Minibinder designs against a family 2 glycosyltransferase

A loop tryptophan, flanked by hydrophobic residues and lysines, marked the site on the target, a glycosyltransferase family 2 protein from a Candidatus Parcubacteria bacterium. All structures and binding effects here were computed, not measured.

Target sequence: MQNFQQDLPKVSVIIPTYNRPALIQRAIKSVLNQTHQNFEIVIVDDSPNDETEKVVKSFNDQRIKYIKNKERKGLSAARNQGIKASDPQSKYIAFLDDDDEYLPILLEKAVKKWKKTVRLLWFVPMQK

Starting binder, 64 residues: QSVNAMFAPGLNEAVAELRKEGLMTPEMEEVVNKIRDRMKEVPDADDYAFKLFGRLFELVMAAQ

A model of the two together, with the target as the first chain:
Amino acid sequence: MQNFQQDLPKVSVIIPTYNRPALIQRAIKSVLNQTHQNFEIVIVDDSPNDETEKVVKSFNDQRIKYIKNKERKGLSAARNQGIKASDPQSKYIAFLDDDDEYLPILLEKAVKKWKKTVRLLWFVPMQK
Amino acid sequence: QSVNAMFAPGLNEAVAELRKEGLMTPEMEEVVNKIRDRMKEVPDADDYAFKLFGRLFELVMAAQ
């Protein structure tokens, strides 16, 4: 049986974070546990120290991109930075706050709802 | 390229598909109009624009 996951559209999940190493861990785990597996995670970290970086890198997953800013840029700037850093082959952009998590089937449901559209580059999940 | 320029084609395609399938509601139309108006005012998405994207996603996921 073919690997159906690689035929599915890629989702770039943007997670801005600031000084929340425990909560970012929970957020990342919720994406890794998705039934839809063709994704990347783009972490944009404004944190003043390396505690968050240590947590993010401990996952040792090649689908995780980590960007550290020297100064706090703010939520919207971090989201825009993550969008611009995302894989240009991704069909969808999704956002996850560092204090929130996805239900396991969220990406699968979202992709199925939008599957008819070609080159749709965005959606924002409504779950907190 | 600005984030809003990156999103505009996808938004237009999504709206066209929603209309073709008869899924476009007045509430969705209002949110789409607000997104488009804000995209004319700023090159990258701001906090208000991101909230509007979230609302549109919520409406689309609820629609049948």

That tryptophan, target W114, met binder A14 on helix 1 and V60 on helix 3. Elsewhere, binder V3, F7 and F50 gathered around target I83, and a binder loop lay against target N80. Each design mutated the best binder so far, called the reference.

1. F to L at position 7 with G to K at position 54 was predicted to strengthen binding. On helix 1, F7 had touched target I83, I93, L121 and W122; leucine kept only L121. On helix 3, glycine had grazed target V124, whereas lysine rested on F123. Lysine's long aliphatic stem and greater helix propensity may have helped, but neither mutation was isolated. This design became the reference.

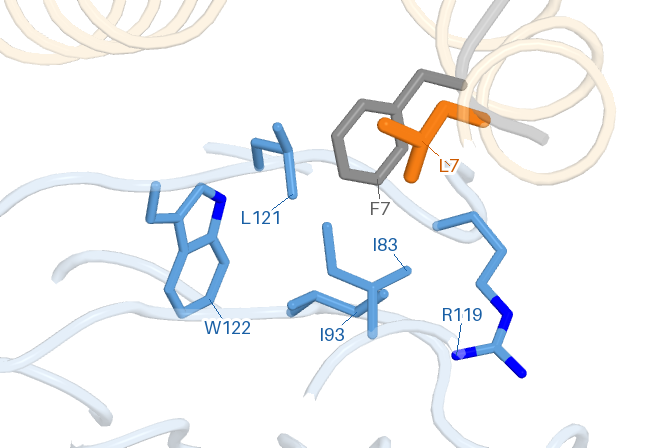
F to L at position 7 (old side chain gray, new orange), with target I83, I93, L121 and W122 in blue. Here and below, any dashes link polar atoms that lie close in one sampled model; the description keeps to bonds found in a majority of the models.

2. The modelled effect of A to Y at position 14 with V to Y at position 60 was strongly detrimental. Both original residues had touched target W114, with A14 also meeting T117 and L120. The variant could not be placed reliably, perhaps because the rings overfilled this space.

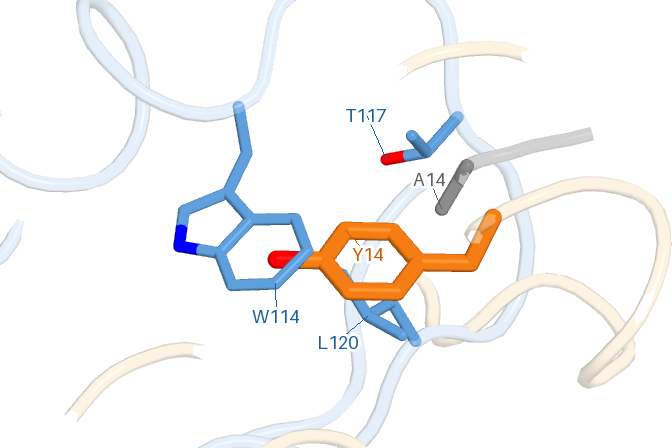
A to Y at position 14, overlaid on the reference pose near target W114, T117 and L120.

3. With G to Q at position 10 and A to S at position 45, predicted binding trailed the reference by far. G10's backbone hydrogen bond from helix 1 to target V118 disappeared, and glutamine found no lasting contact. Loop position 45 kept its backbone bond to target N80, making position 10 the likelier cause.

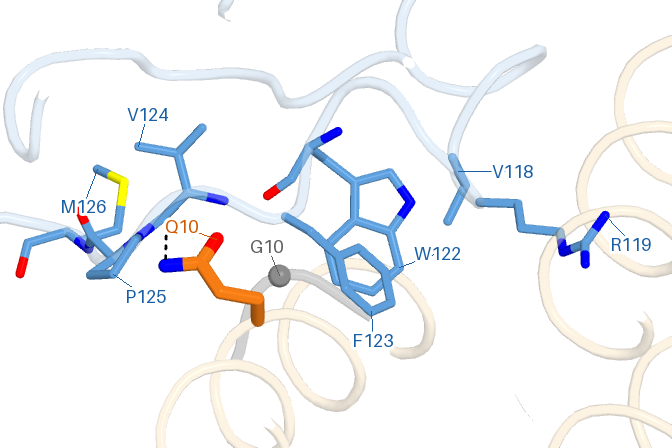
G to Q at position 10, near target V118 and R119.

4. With L to F at position 7 and A to L at position 14, the computed association was weaker than the reference's. Phenylalanine reached target I83, I93, L120 and W122 instead of L121. L14 kept target W114 but traded T117 and L120 for L121. The added bulk may have seated helix 1 less well.

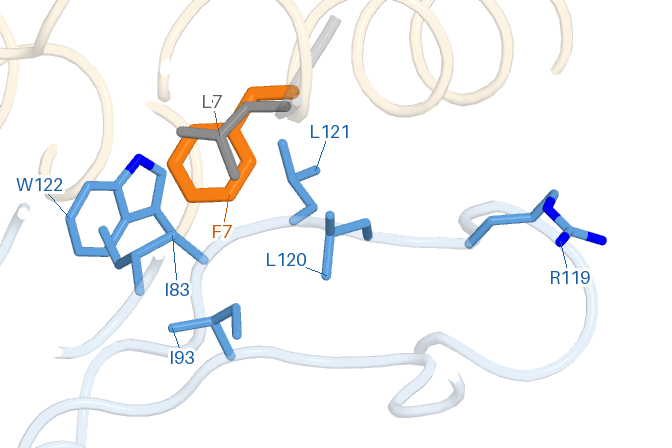
L to F at position 7, near target I83, I93, L120 and W122.

5. For V to E at position 3 with L to Q at position 7, the prediction was highly unfavorable. V3 had lain against target N80, I83 and K84, and L7 against L121. No dependable arrangement emerged, plausibly because polar groups are costly to bury against isoleucine and leucine.

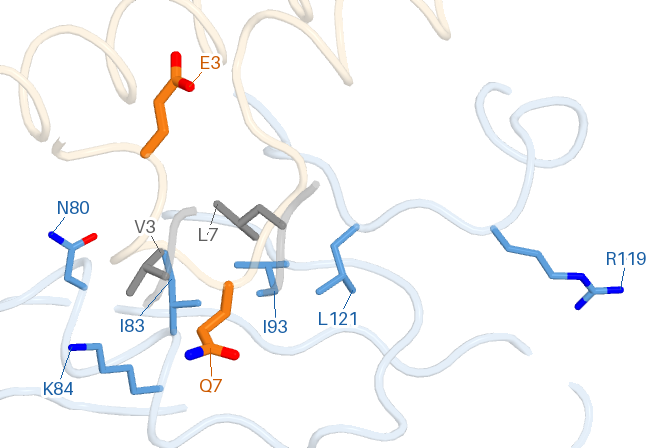
V to E at position 3 and L to Q at position 7, near target I83, K84 and L121.

6. D to N at position 46 with F to Y at position 50 was predicted to weaken binding greatly. Loop position 46 stayed marginal. F50, on helix 3, had nestled among target S76, R79, N80, I83, F95, L121 and F123; tyrosine met R79, F95 and W122 as the binder moved. Its hydroxyl may have suited that pocket poorly.

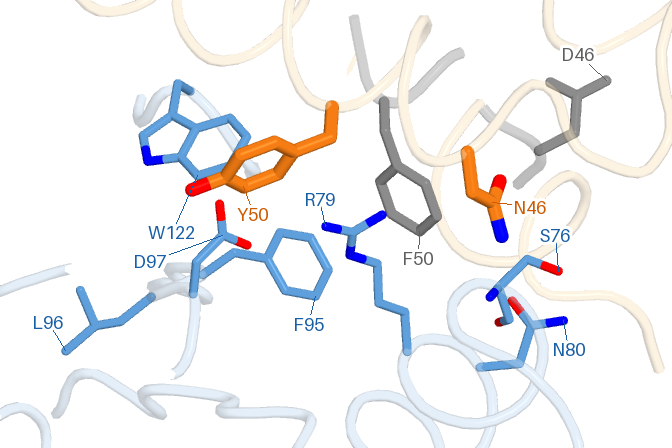
F to Y at position 50 and D to N at position 46, near target S76, R79 and F95.

7. The computed effect of L to F at position 7 with F to Y at position 57 was detrimental. F7 added target I83 and I93. On helix 3, Y57 kept target W122 and F123 and gained V124, but left A110 and W114, possibly because that nonpolar patch disfavored a hydroxyl.

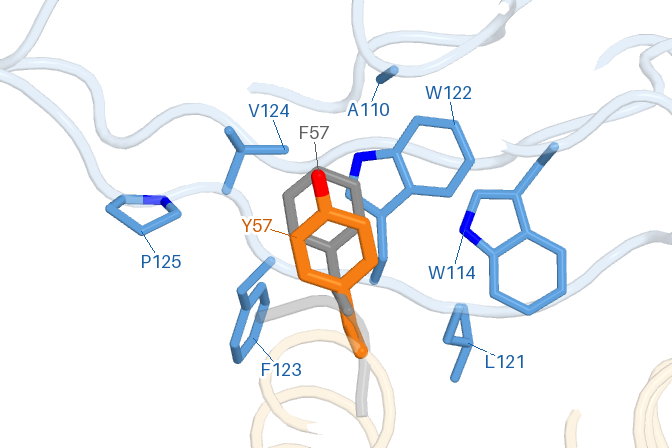
F to Y at position 57, near target A110, W114, W122 and F123.

8. With F to S at position 50 and L to P at position 56, expected binding fell far below the reference's. The binder had no reliable placement. Serine presumably left F50's pocket unfilled, and although L56 had only brushed target W114, proline could have disrupted helix 3.

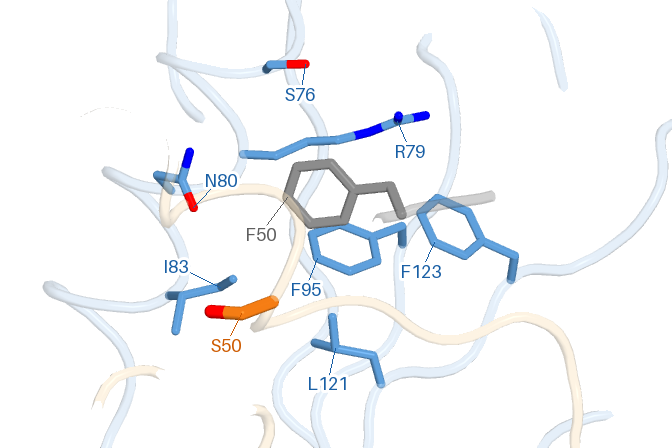
F to S at position 50, overlaid on the reference pose near target R79, I83 and F95.

9. With Q to S at position 1 and F to Q at position 50, the modelled association was much weaker. The binder's first residue still only skimmed target K84. In a shifted pose, Q50 hydrogen-bonded to target R79 and the S76 backbone, which apparently could not replace the ring's packing against I83, F95, L121 and F123.

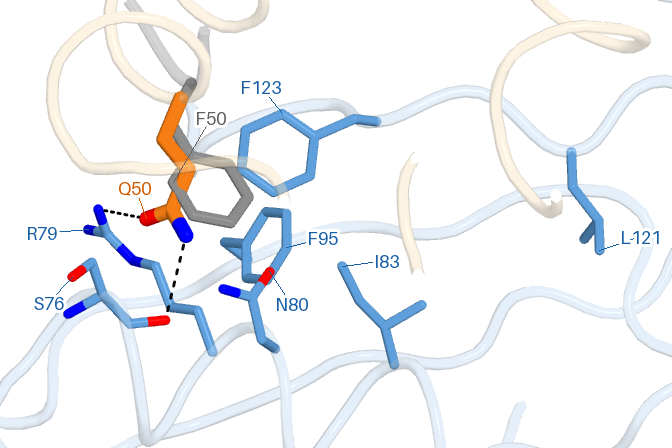
F to Q at position 50, near target S76, R79 and F95.

10. For A to M at position 14 with F to D at position 50, the prediction was strongly unfavorable. M14 kept only target L120. D50 exchanged the ring's packing for a salt bridge with target R79, the binder moved, and its F57 left target A110 and W114. Charge pairing seemed a poor substitute for hydrophobic burial.

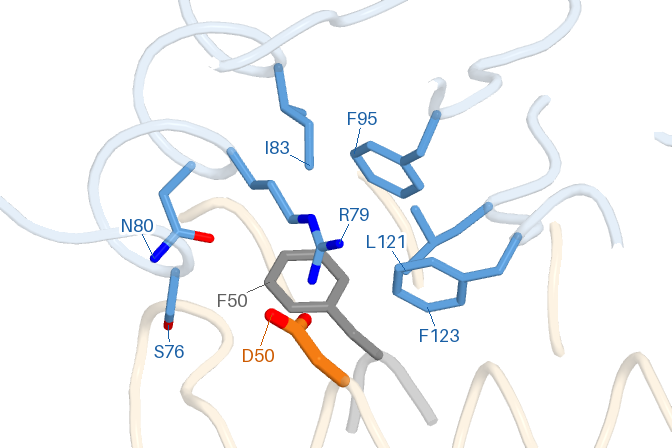
F to D at position 50, near target R79 and F95.

11. D to F at position 44 with L to F at position 56 was predicted to weaken binding sharply. Loop residue 44 still touched target N80 but, now uncharged, lost its salt bridge to K84. F56 made no persistent contact. Binder A14 and F57 also lost packing, suggesting a wider disturbance.

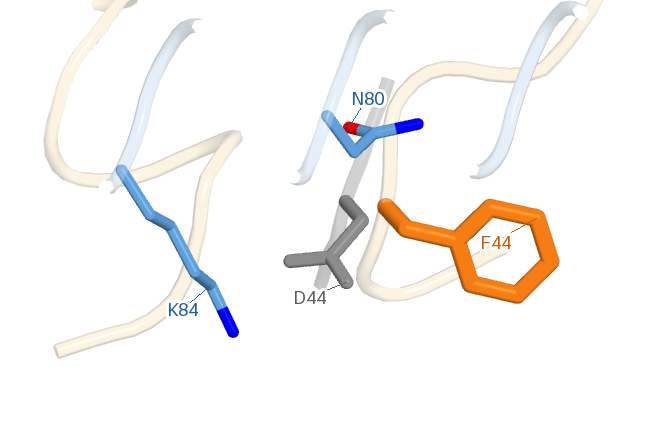
D to F at position 44, near target N80 and K84.

12. The expected effect of E to R at position 13 with F to T at position 50 was severely detrimental. Arginine gave up E13's contact from helix 1 to target V118. Threonine retained only target R79 and F95, and was probably too small for the pocket.

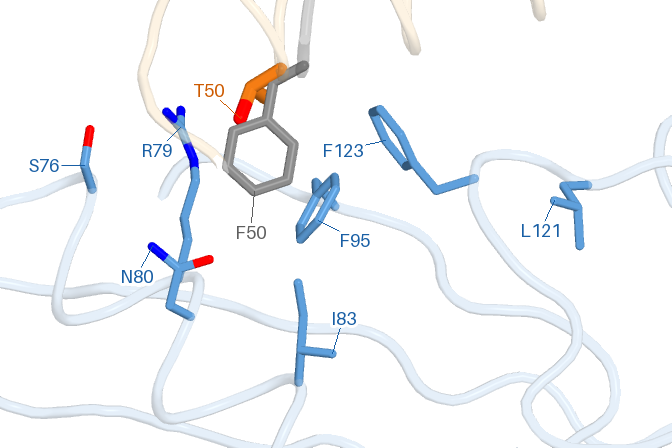
F to T at position 50, near target R79, I83 and F95.

13. With V to F at position 3 and F to Y at position 57, predicted binding lagged far behind the reference. F3 kept target I83 but lost N80 and K84, perhaps through excess bulk. Y57 held target W114 and W122 and gained V124, but lost F123 and, again, A110.

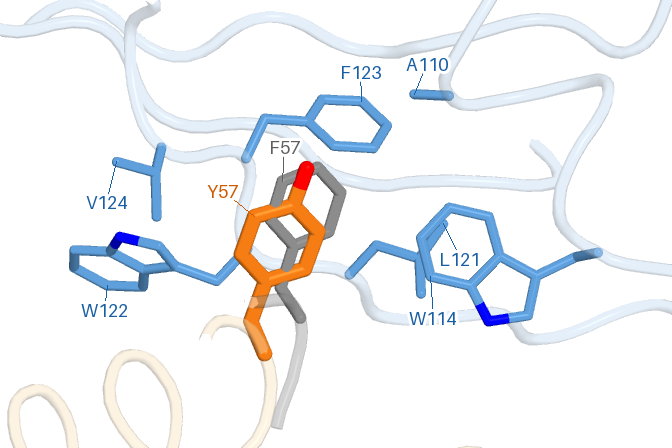
F to Y at position 57, near target A110, W114, W122 and V124.

14. With K to D at position 54 and A to W at position 63, the computed association was weaker. The binder shifted, and position 54 swapped packing against target F123 for a salt bridge with R79. Near the binder's end, W63 lost the backbone hydrogen bond to target K113. Either loss could have outweighed the new bridge.

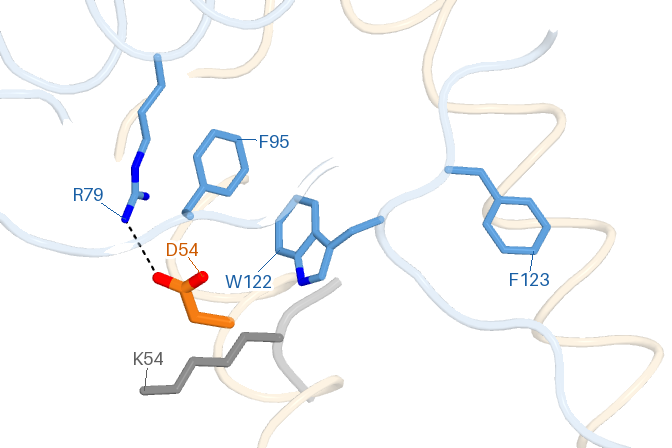
K to D at position 54, near target R79 and F123.

15. For D to N at position 44 with F to M at position 57, the prediction was unfavorable. Neutral N44 lost the bridge to target K84 and hardly reached N80. M57 kept target W114, W122 and F123 but traded A110 for L120. A flexible chain may have fitted these aromatics less well than a ring.

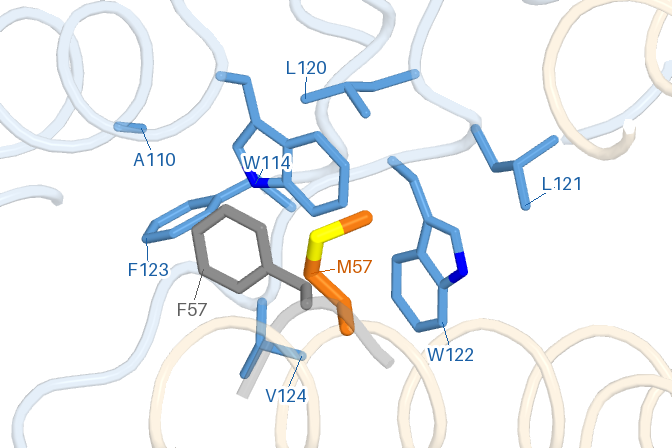
F to M at position 57, near target W114, L120, W122 and F123.

16. A to L at position 45 with F to Q at position 53 was predicted to strengthen binding. L45 preserved the loop's backbone bond to target N80 and reached L121, which position 53 on helix 3 still touched. Binder D47 traded its backbone bond with target S76 for a salt bridge to R79, while binder D44 lost its bridge to K84. Extra hydrophobic cover on target L121 may have helped, though neither mutation was tested alone. This design became the reference.

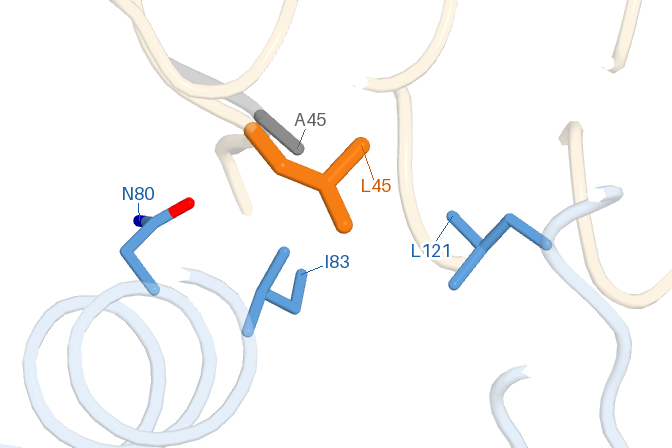
A to L at position 45, near target N80, I83 and L121.

Design 16 was the best overall and was predicted to bind far better than the start. It carried forward L7, K54, L45 and Q53.

Final sequence: QSVNAMLAPGLNEAVAELRKEGLMTPEMEEVVNKIRDRMKEVPDLDDYAFKLQKRLFELVMAAQ

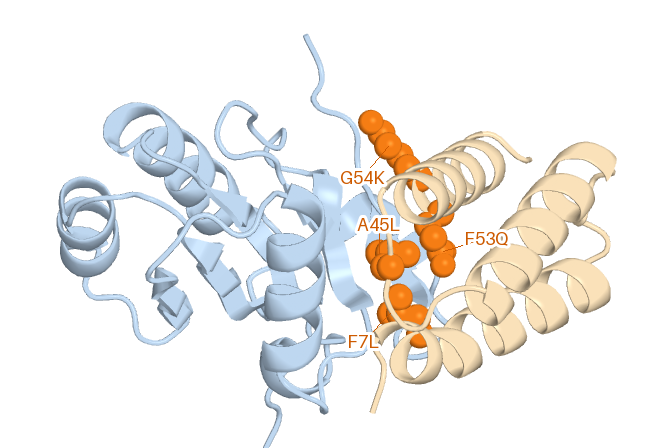
The final complex, target pale blue and binder pale orange, with side chains that differ from the start as orange spheres.

The predictions favored phenylalanine at binder position 50, against target R79, F95 and F123, and at position 57, against target A110, W114, W122 and F123. Around these they favored aliphatic V3, L7 and L45 over target I83 and L121, glycine at position 10, and compact A14 and V60 beside target W114. The long polar side chains of binder Q53 and K54 suited target L121 and F123, while the backbone at positions 45 and 63 bonded to target N80 and K113.

Because mutations came in pairs, each preference remained an inference. On that footing, the predictions argued against replacing either phenylalanine, even with tyrosine, enlarging positions 10 and 14, placing polar or aromatic residues at 3 and 7, or trading hydrophobic packing for a salt bridge at 50 or 54.